Student: My starting point is an antibody Fv, a heavy and a light chain, aimed at an SRPBCC family protein from Cyanophyceae. What I have may be one domain of it.
Target: MLLPSQVTASRSAELKASQARVFQTVTNIEEQTEWRKDIKSVRVHPSGKSWTEETTAGTIIDFEVRHKEQNVRFDIEFVSKQGFSGSWVRVFIPSSNGTMVQITETIEIQNPIFRVMSRIFGFTDKFIDTYLTQLKEAVENR
Starting design: VH: QVQLQQSGAELVKPGASVKLSCKASGYDFTRFRMNWVRQRPEQGLEWIGWISPQSGRTQYNEKFKGKATLTTDTSSSTAYMQLSRLTSEDSAVYFCARGSLGSQLLYWGQGTLVTVSA VL: DIVMTQSPATLSVTPGDRVSLSCRASQSIDDLLHWYQQKSHESPRLLIKYASELLSGIPSRFSGSGSGSDFTLSINSVEPEDVGVYYCQNGYNNRITFGAGTKLELK

Co-folded model of the target and the binder:
């Protein structure tokens, strides 16, 4: 049986910051490199609803907004010429100590070998975990 | 140590243009928006706009569209603001201020005085 | 754009006074409100971010409160060096607007 080409992962984090502060940090695409250390550059396209990221590892990823509900939800789709595509659904829920952020990633990996390596080493989970760790630092320490 | 060093005072005639500079040091210039703020004599602070050094994208206060043009030179870590068609109403101190999360303006330049006089 | 209204325009105080400066936004901005101090002939200085978070190095006599559209900067015991103009700033929607300022001066 071959590994599925599509993988779904979910993570959540409790952030000690208001919903609006967290949402603005997440949706302010042009300032992502201020707090995302694994991103080298971000180029927002003229529409403001799509952009290109280059990671410090040299990966180029194109993004497009699919859904944005102020302070509540921010959905994106992405594609990379390095052979993956997918979506993030981000939900922002008020909590007693701030904001609960839930991220659901669905990713399709075209290369079967990279699919296997990604599963063994948990690369998709590590990407979400890195994002949430940096987001927590950004909204709680800045 | 983050520093924003602005160019020196300008004395210009009505109708002219001037280009102000703001040289940044002590941080990665490309990772933060640069904001410009006007303060006319004995008046409050007025936001002019910001520019992203990474993308070249700008956002302007409507009041300053057509008056101010923001640019950057990433190789020299310098932000520029050109003010055009100057009038006496444009006489002011102009600050650059580095943007941060939440539109915080934590670091400010020392200001550049522009005097428009016939 | 979101209009920021500060009151009073001028506040005359004696050292040791407890004072409060008001800032009102024309719509809800949650806690995305920042306070600045500008002393004569100086650049503005960020005092308080996100309505209530005191910047490192700012004296503990300064505090901020509020959320939504009504915000207050308080100084629990004014000192002579606190003379200057205080500005609130909207941080919502990436478009910056300032209040007109409250001038704090000694009697």
């Amino acid at each position: 049986m071959l590994l599925p080409s599509q993988v779904t992962a979910s993570r959540s984090a409790e952030l000690k910051a208001s919903q609006a502060r967290v949402f603005q940090t997440v949706t302010n695409i042009e300032e992502q490199t201020e707090w995302r250390k694994d991103i080298k550059s971000v180029r927002v396209h003229p529409s403001g609803k799509s952009w290109t990221e280059e990671t410090t590892a040299g990966t180029i990823i194109d993004f497009e907004v699919r859904h944005k509900e102020q302070n509540v939800r921010f959905d994106i789709e992405f594609v990379s010429k390095q052979g993956f595509s997918g979506s993030w659904v981000r939900v922002f829920i008020p909590s007693s100590n701030g904001t609960m952020v839930q991220i659901t990633e669905t990713i399709e990996i075209q290369n079967p070998i990279f699919r296997v390596m990604s599963r063994i080493f948990g690369f998709t989970d590590k990407f979400i975990d890195t994002y949430l760790t940096q987001l927590k630092e950004a909204v709680e320490n800045r | 140590q983050v520093q924003l060093q602005q160019s020196g005072a300008e004395l210009v005639k009505p109708g002219a243009s001037v280009k102000l500079s703001c040289k940044a040091s002590g941080y990665d210039f490309t990772r933060f928006r640069m904001n410009w703020v006007r303060q006319r004599p004995e008046q409050g602070l007025e936001w002019i706009g910001w520019i992203s050094p990474q993308s070249g994208r700008t956002q302007y206060n409507e009041k300053f569209k057509g008056k101010a043009t923001l640019t950057t030179d990433t190789s020299s870590s310098t932000a520029y603001m050109q003010l055009s068609r100057l009038t006496s109403e444009d006489s002011a101190v102009y600050f650059c201020a580095r943007g941060s999360l939440g539109s915080q303006l934590l670091y400010w330049g020392q200001g550049t005085l522009v005097t428009v006089s016939a | 754009d979101i209009v920021m209204t500060q009151s009073p325009a001028t506040l005359s105080v004696t050292p040791g006074d407890r004072v409060s400066l008001s800032c009102r936004a024309s719509q809800s901005i949650d806690d995305l409100l920042h306070w600045y101090q500008q002393k004569s002939h100086e650049s503005p200085r960020l005092l308080i971010k996100y309505a209530s978070e005191l910047l490192s190095g700012i004296p503990s006599r300064f505090s901020g409160s509020g959320s939504g559209s009504d915000f207050t900067l308080s100084i629990n015991s004014v000192e002579p060096e606190d003379v200057g103009v205080y500005y609130c700033q909207n941080g919502y929607n990436n478009r910056i607007t300032f209040g007109a300022g409250t001038k704090l001066e000694l009697k």
How does it sit?

Tutor: The heavy chain covers the target's helix from Glu30 to Trp35 and the neighbouring strand at Val42 and Val44. Heavy Arg33 and heavy Arg57 pair with Glu30, while heavy Leu101 lies against Glu34, Trp35 and Arg142. The light chain covers Ala20 to Gln24, with light Glu53 paired to Arg21. I name the chain for every binder residue; a residue without a chain is the target's. Numbers run sequentially along each chain, not by an antibody scheme. Structures and binding effects alike are computed estimates, and only experiments could confirm them.

Student: Tell me what heavy F32R/heavy S55N/light L32F does to affinity for the target.

Tutor: It is predicted to lower it, by a large margin, so the starting design remains the incumbent. Heavy Arg32 gains a salt bridge with Glu34, but heavy Asn55 loses the hydrogen bond that heavy Ser55 makes to Glu30. Light Phe32, in CDR-L1, still meets Arg21 and Gln24 but no longer Ala20. The larger ring may fit less well there, though three mutations together leave the blame unassigned.

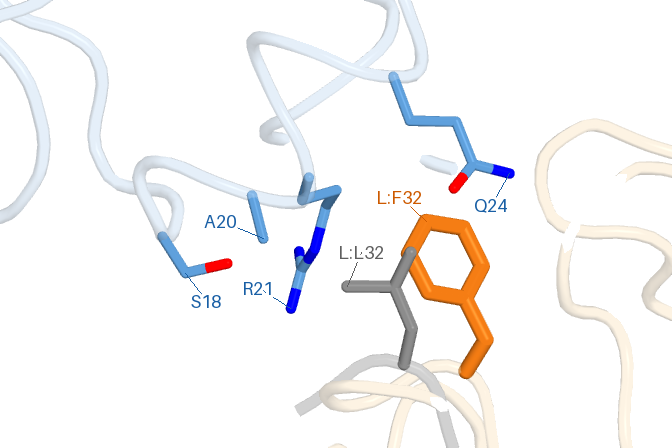
Light L32F beside the target's Ser18, Ala20, Arg21 and Gln24, with the old side chain gray, the new one orange and the target's residues blue. These views use one predicted model apiece and draw its polar contacts as dashes; only those that persist from model to model count as bonds in the text.

Student: Suppose heavy F32H/heavy S55Y/heavy Q104R were introduced into the starting design. What would happen to its binding?

Tutor: It would likely improve, by the model's estimate, and all three mutations carry forward into a new incumbent. In CDR-H2, heavy Tyr55 trades the serine's hydrogen bond to Glu30 for contact with Val42 and Arg43; an aromatic ring plausibly suits that strand. Heavy His32 keeps touching Glu34. Heavy Arg104, replacing a glutamine that had no steady contact, bonds to the backbone of Arg142 despite lying near the like-charged Arg21. The gain belongs to the set, not to any one member.

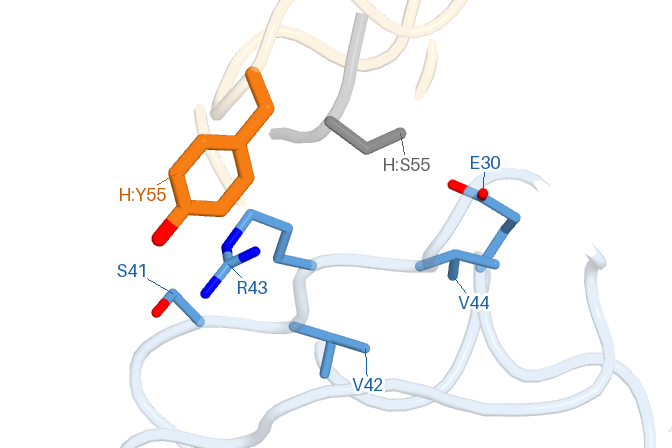
Heavy S55Y beside the target's Glu30, Ser41, Val42, Arg43 and Val44.

Student: Categorise heavy Q54A/light K49S/light Y50R: affinity-enhancing, affinity-reducing, or affinity-neutral.

Tutor: Predicted affinity-reducing, and strongly; the incumbent stays. Heavy Gln54 hydrogen-bonds to the backbone of Lys40 and Val42, light Lys49 to the backbone of Arg142, and light Tyr50 lies against Arg21. None of the replacements is placed reliably in the model. Putting arginine opposite Arg21 in place of an aromatic ring probably doesn't help, but the mutant doesn't separate the three changes.

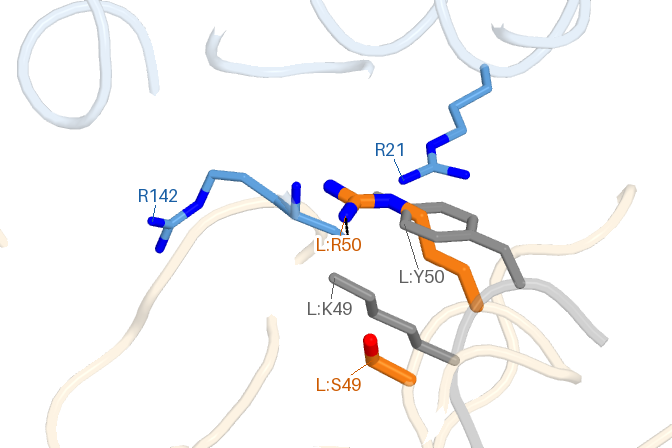
Light Y50R and light K49S beside the target's Arg21 and Arg142.

Student: Tell me what heavy L101Q does to affinity for the target.

Tutor: The prediction is that it lowers it, so leucine stays in the incumbent. Heavy Leu101, in CDR-H3, nestles among Glu31, Glu34, Trp35, Ala138 and Arg142. Heavy Gln101 turns up against Thr25 and Asn28 instead, and its backbone bonds to Glu31 rather than Glu34. As this is a single mutation, the loss is its own. Most likely, a polar side chain is a poor substitute for a greasy one beside Trp35 and Ala138.

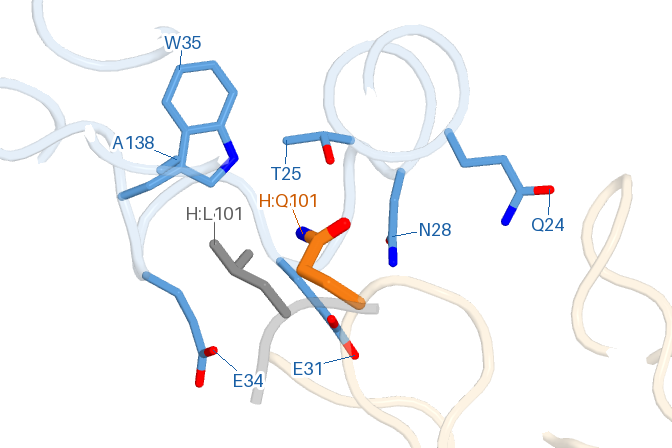
Heavy L101Q beside the target's Gln24, Thr25, Asn28, Glu31, Glu34, Trp35 and Ala138.

Student: Suppose heavy R31E/light Y50Q/light G91N were introduced into the incumbent. What would happen to its binding?

Tutor: It would probably weaken, and the predicted drop is large; the incumbent is unchanged. Heavy Arg31, in CDR-H1, reaches the backbone of Thr33, Arg36 and Ile39. Heavy Glu31 keeps only Thr33. On the light chain, Gln50 still touches Arg21 and Asn91 even adds a bond to Gln24. That makes the lost reach of the arginine a reasonable suspect, though not a proven one.

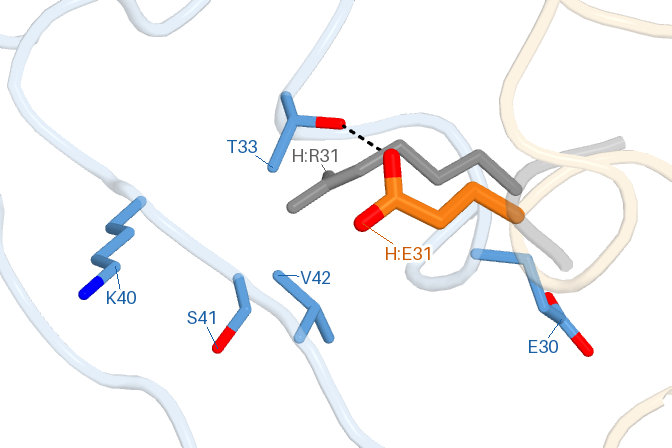
Heavy R31E, the old binder laid onto the new pose, beside the target's Glu30, Thr33, Lys40, Ser41 and Val42.

Student: Categorise heavy Q54N: affinity-enhancing, affinity-reducing, or affinity-neutral.

Tutor: Affinity-enhancing, as predicted, and the asparagine joins the incumbent. The contacts don't explain why. Heavy Asn54, in CDR-H2, still touches Ser41 but gives up the glutamine's bonds to the backbone of Lys40 and Val42. Elsewhere, light Asp30 gains a hydrogen bond to Asn71, while heavy Arg104 loses its bond to the backbone of Arg142. It is a single mutation, so the gain is its own, whatever the cause.

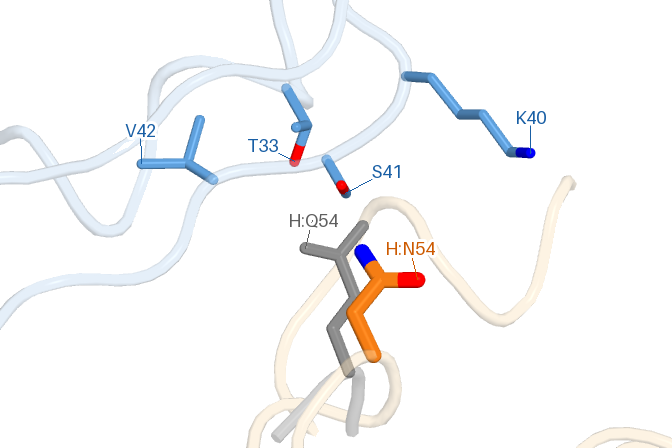
Heavy Q54N beside the target's Thr33, Lys40, Ser41 and Val42.

Student: Tell me what heavy H32N/heavy R57M/light E53D does to affinity for the target.

Tutor: Lowers it, according to the prediction, and the incumbent stands. Heavy Asn32 swaps the histidine's contact with Glu34 for a hydrogen bond to it, and light Asp53 keeps the salt bridge with Arg21. The clearest loss is in CDR-H2: heavy Arg57 pairs with Glu30 and touches Val44, whereas heavy Met57 has no steady contact. Losing a positive charge opposite Glu30 may contribute, but this mutant can't prove it.

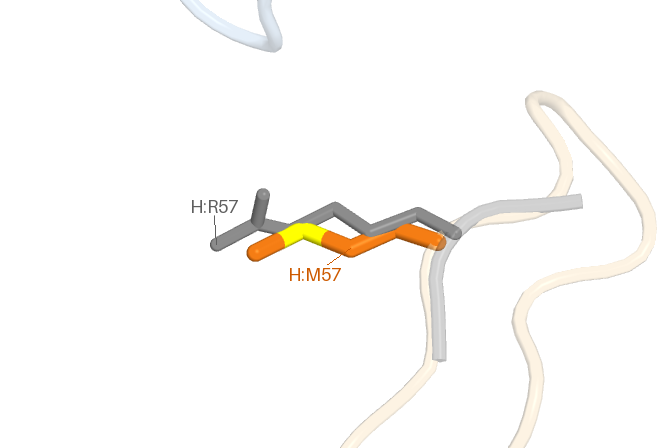
Heavy R57M, the old binder laid onto the new pose, with no target residue close enough to be drawn.

Student: Suppose heavy R57V/heavy L101W/light Y92S were introduced into the incumbent. What would happen to its binding?

Tutor: Probably little change at all, on the computed ranking, so nothing carries forward. Heavy Val57 loses the salt bridge to Glu30, and light Ser92 has only a slight touch on Gln24, where light Tyr92 makes a backbone hydrogen bond. Heavy Trp101, meanwhile, keeps the leucine's neighbours and adds Arg142. Perhaps the large hydrophobic side chain offsets the losses, but only the net result is visible.

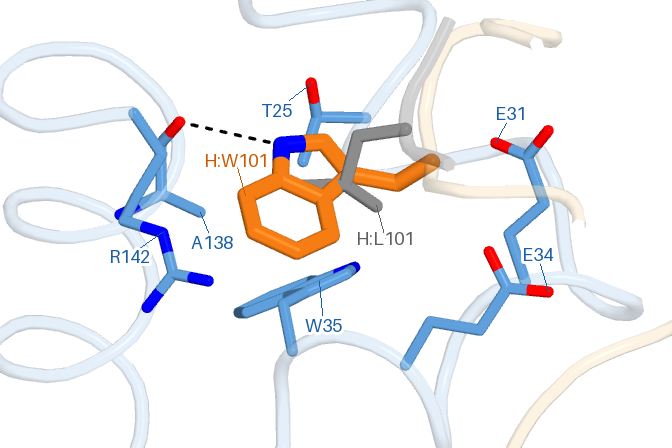
Heavy L101W beside the target's Thr25, Glu31, Glu34, Trp35, Ala138 and Arg142.

Student: Categorise heavy S100G/heavy G102L/light Y50W: affinity-enhancing, affinity-reducing, or affinity-neutral.

Tutor: Predicted affinity-neutral; the incumbent is kept. Heavy Gly100 sits as loosely near Glu31 and Glu34 as the serine does. Heavy Leu102 keeps its backbone bond to Glu31 and adds contact with Arg21 and Gln24, while light Trp50 holds Arg21 and reaches Arg142. Against that, heavy Leu101 loses Glu31 and Glu34. New contacts may simply be paid for by old ones.

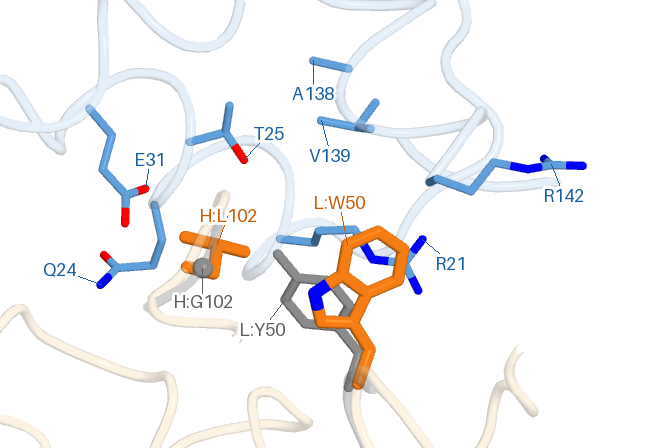
Heavy G102L and light Y50W beside the target's Arg21, Gln24, Thr25, Glu31, Ala138, Val139 and Arg142.

Student: Tell me what heavy S103N/heavy L106A/light D31E does to affinity for the target.

Tutor: It is predicted to raise it, and all three mutations enter the incumbent. The contacts give no reason. Heavy Asn103 keeps the backbone bond to Glu31, heavy residue 106 has no steady target contact before or after, and light Glu31, in CDR-L1, bonds to Ser18 just as the aspartate does. The benefit can't be assigned to one of them.

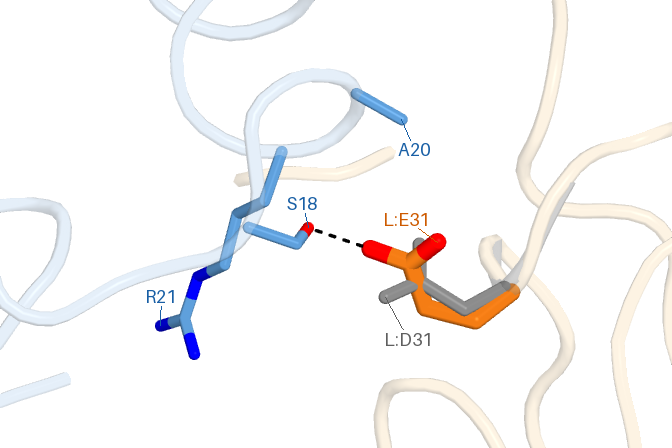
Light D31E beside the target's Ser18, Ala20 and Arg21.

Student: Suppose heavy N103Y/light Y50D/light E53D were introduced into the incumbent. What would happen to its binding?

Tutor: It would probably weaken, the model suggests, so the incumbent holds. Heavy Tyr103 gains Gln24 and a hydrogen bond to Asn28. Light Asp50 forms a salt bridge with Arg21, but light Asp53 loses the one that light Glu53 makes, so that pairing merely moves. Light Tyr92 also loses Gln70, and light Asn94 loses Asn28. The likely cost is the aromatic contact on Arg21 plus those bonds, though the mutations aren't separated.

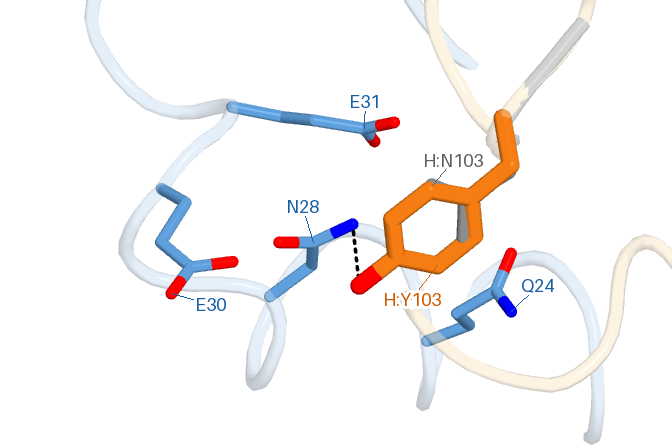
Heavy N103Y beside the target's Gln24, Asn28, Glu30 and Glu31.

Student: Categorise heavy G99K/heavy G102H/light D30Y: affinity-enhancing, affinity-reducing, or affinity-neutral.

Tutor: Affinity-reducing, by prediction, and the incumbent stays. On contacts alone, that is surprising. Heavy Lys99 forms salt bridges with Glu31 and Glu34, and heavy His102 adds Arg21, Gln24 and Thr25. Light Tyr30 keeps Ala20 and meets Gln70, but loses light Asp30's hydrogen bond to Asn71. That one loss hardly accounts for the result, so the cause stays open.

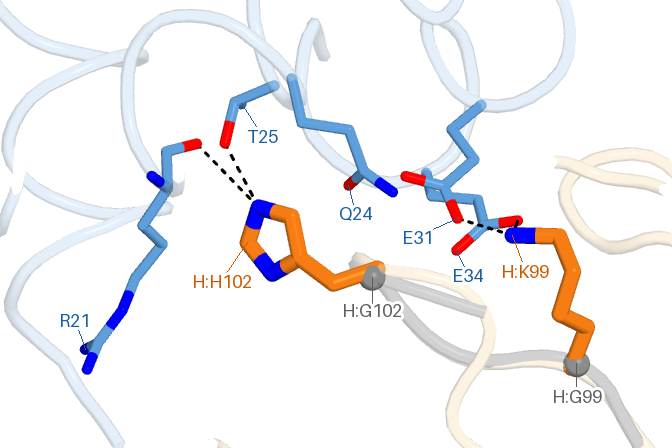
Heavy G102H and heavy G99K beside the target's Arg21, Gln24, Thr25, Glu31 and Glu34.

Student: Tell me what heavy R31F/heavy R57E/light N94G does to affinity for the target.

Tutor: The model expects it to lower it; the incumbent is unchanged. Heavy Phe31 touches Thr33, Ser41 and Val42 but loses the arginine's bonds to the backbone of Thr33 and Ile39. Heavy Glu57 and light Gly94 have no steady contact, and the whole binder shifts. Swapping heavy Arg57 for an acid near Glu30 probably hurts, since like charges repel, but its share is unknown.

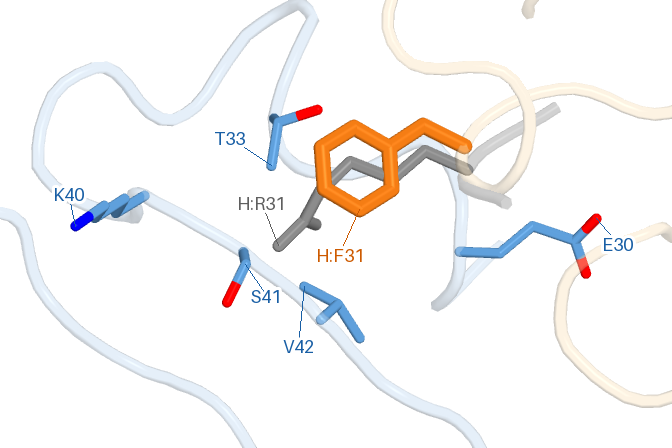
Heavy R31F, the old binder laid onto the new pose, beside the target's Glu30, Thr33, Lys40, Ser41 and Val42.

Student: Suppose light L32Q were introduced into the incumbent. What would happen to its binding?

Tutor: Probably little change at all, as computed, so leucine stays. Light Leu32 rests against Ala20, Arg21 and Gln24. Light Gln32 keeps Gln24 and hydrogen-bonds to the backbone of Ala20, which may make up for the lost hydrophobic contact. This spot seems to accept either character.

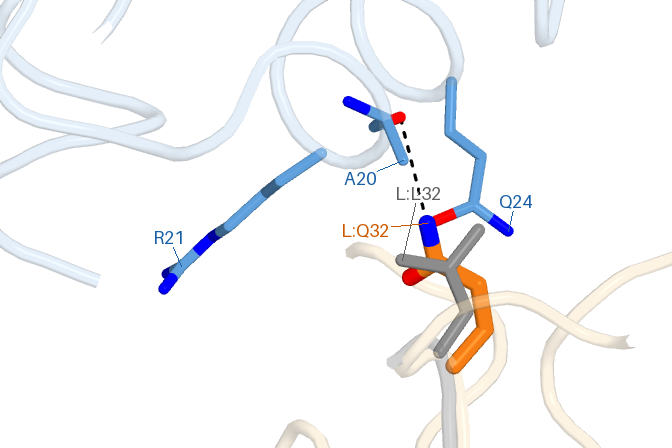
Light L32Q beside the target's Ala20, Arg21 and Gln24.

Student: Categorise light D30E: affinity-enhancing, affinity-reducing, or affinity-neutral.

Tutor: Affinity-neutral, on the prediction, and the incumbent keeps its aspartate. Light Glu30 still touches Ala20 and bonds to Asn71. The charge is the same and the side chain only slightly longer, which fits so small an effect, even though light Tyr92 loses its bond to Gln70.

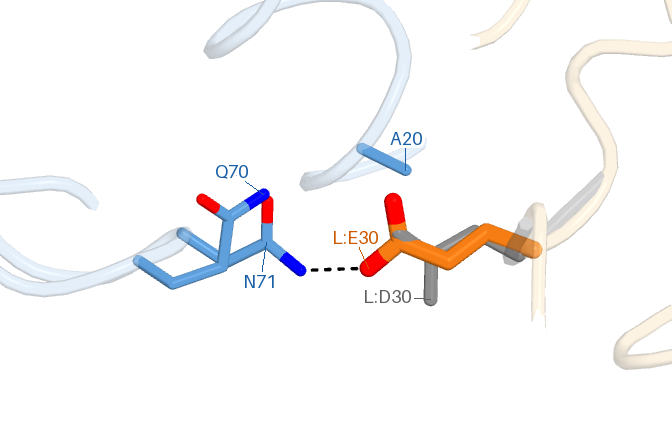
Light D30E beside the target's Ala20, Gln70 and Asn71.

Student: Tell me what heavy R31Y/heavy Y55I/heavy L101Y does to affinity for the target.

Tutor: Lowers it, with a large predicted drop, so the incumbent remains. Heavy Tyr31 leaves Thr33 for Lys40 and Ser41, heavy Ile55 slides from Val42 and Arg43 to Val44, His45 and Pro46, and heavy Tyr101 keeps Glu34, Trp35 and Ala138 but loses Arg142. The binder shifts as a whole. Three contact residues changing at once probably unsettles the fit, with no way to rank them.

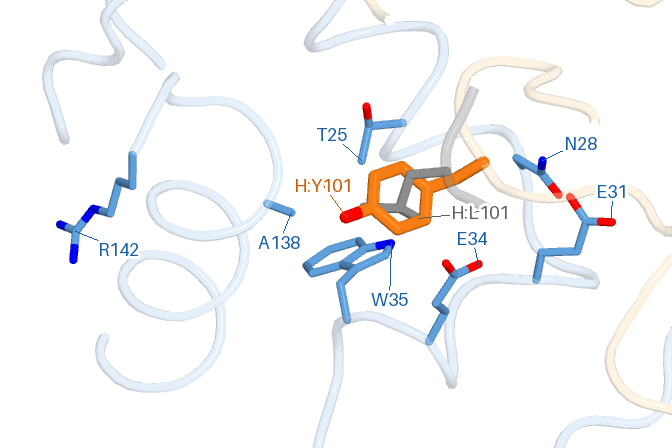
Heavy L101Y beside the target's Thr25, Asn28, Glu31, Glu34, Trp35, Ala138 and Arg142.

Student: Suppose heavy H32Y/heavy L101Q/heavy R104M were introduced into the incumbent. What would happen to its binding?

Tutor: It would probably weaken, by prediction, and the incumbent stands. Heavy Tyr32 touches Glu31 as well as Glu34, and heavy Met104 has no steady contact. Heavy Gln101 keeps Glu34 and Trp35 but loses Ala138 and Arg142. The same glutamine is predicted to weaken binding on its own, so it is a likely contributor here; the other two remain unresolved.

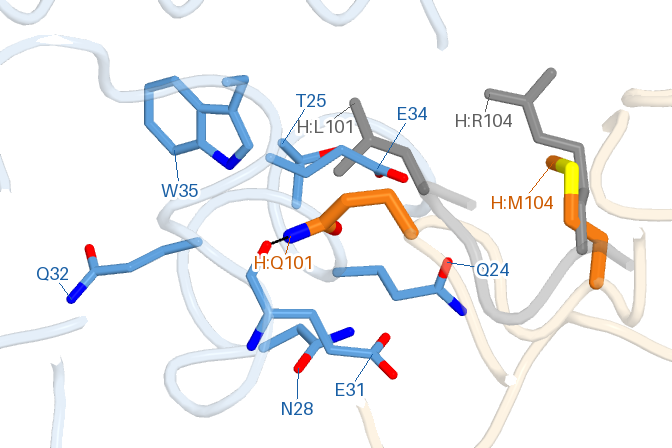
Heavy L101Q and heavy R104M beside the target's Gln24, Thr25, Asn28, Glu31, Gln32, Glu34 and Trp35.

Student: So which design ends up best?

Tutor: The incumbent that carries heavy F32H/S55Y/Q104R, then heavy Q54N, then heavy S103N/L106A with light D31E. It is predicted to bind far better than the starting design.
Final design: VH: QVQLQQSGAELVKPGASVKLSCKASGYDFTRHRMNWVRQRPEQGLEWIGWISPNYGRTQYNEKFKGKATLTTDTSSSTAYMQLSRLTSEDSAVYFCARGSLGNRLAYWGQGTLVTVSA VL: DIVMTQSPATLSVTPGDRVSLSCRASQSIDELLHWYQQKSHESPRLLIKYASELLSGIPSRFSGSGSGSDFTLSINSVEPEDVGVYYCQNGYNNRITFGAGTKLELK

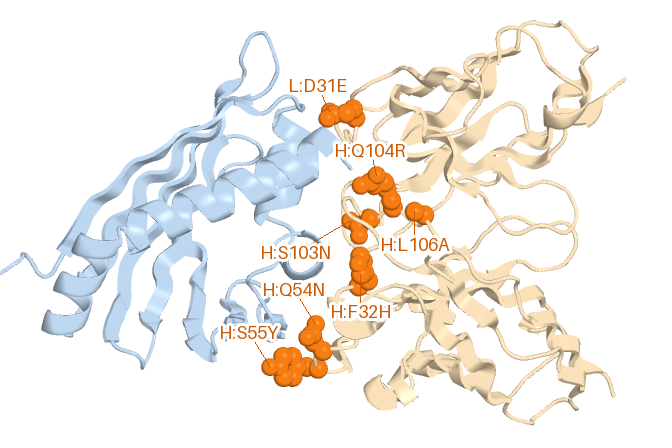
The whole final complex, target pale blue and binder pale orange, with the side chains that differ from the start as orange spheres.

Student: What does this target want from a binder, then?

Tutor: The predictions favor a hydrophobic side chain at heavy 101, against Trp35 and Ala138. Leucine serves well, tryptophan appears in a neutral mutant, and glutamine is the clearest thing to avoid. At heavy 54, asparagine is favored over glutamine, for reasons the contacts don't show.

The rest is less certain, because the mutations came in groups. Keep arginine at heavy 31, where glutamate, phenylalanine and tyrosine all appear in weaker mutants. Arginine at heavy 57 suits Glu30, and an acid there looks unwise, although valine appears in a neutral mutant. Tyrosine at heavy 55 suits the strand at Val42 and Arg43.

On the light chain, Arg21 favors an aromatic residue at 50, tyrosine or tryptophan, with glutamate at 53. Arginine, glutamine and aspartate at 50 all appear in weaker mutants. Light 30 accepts either acid, and light 32 accepts leucine or glutamine.

Finally, don't just count contacts: some mutants here gain salt bridges and are still predicted to bind less well.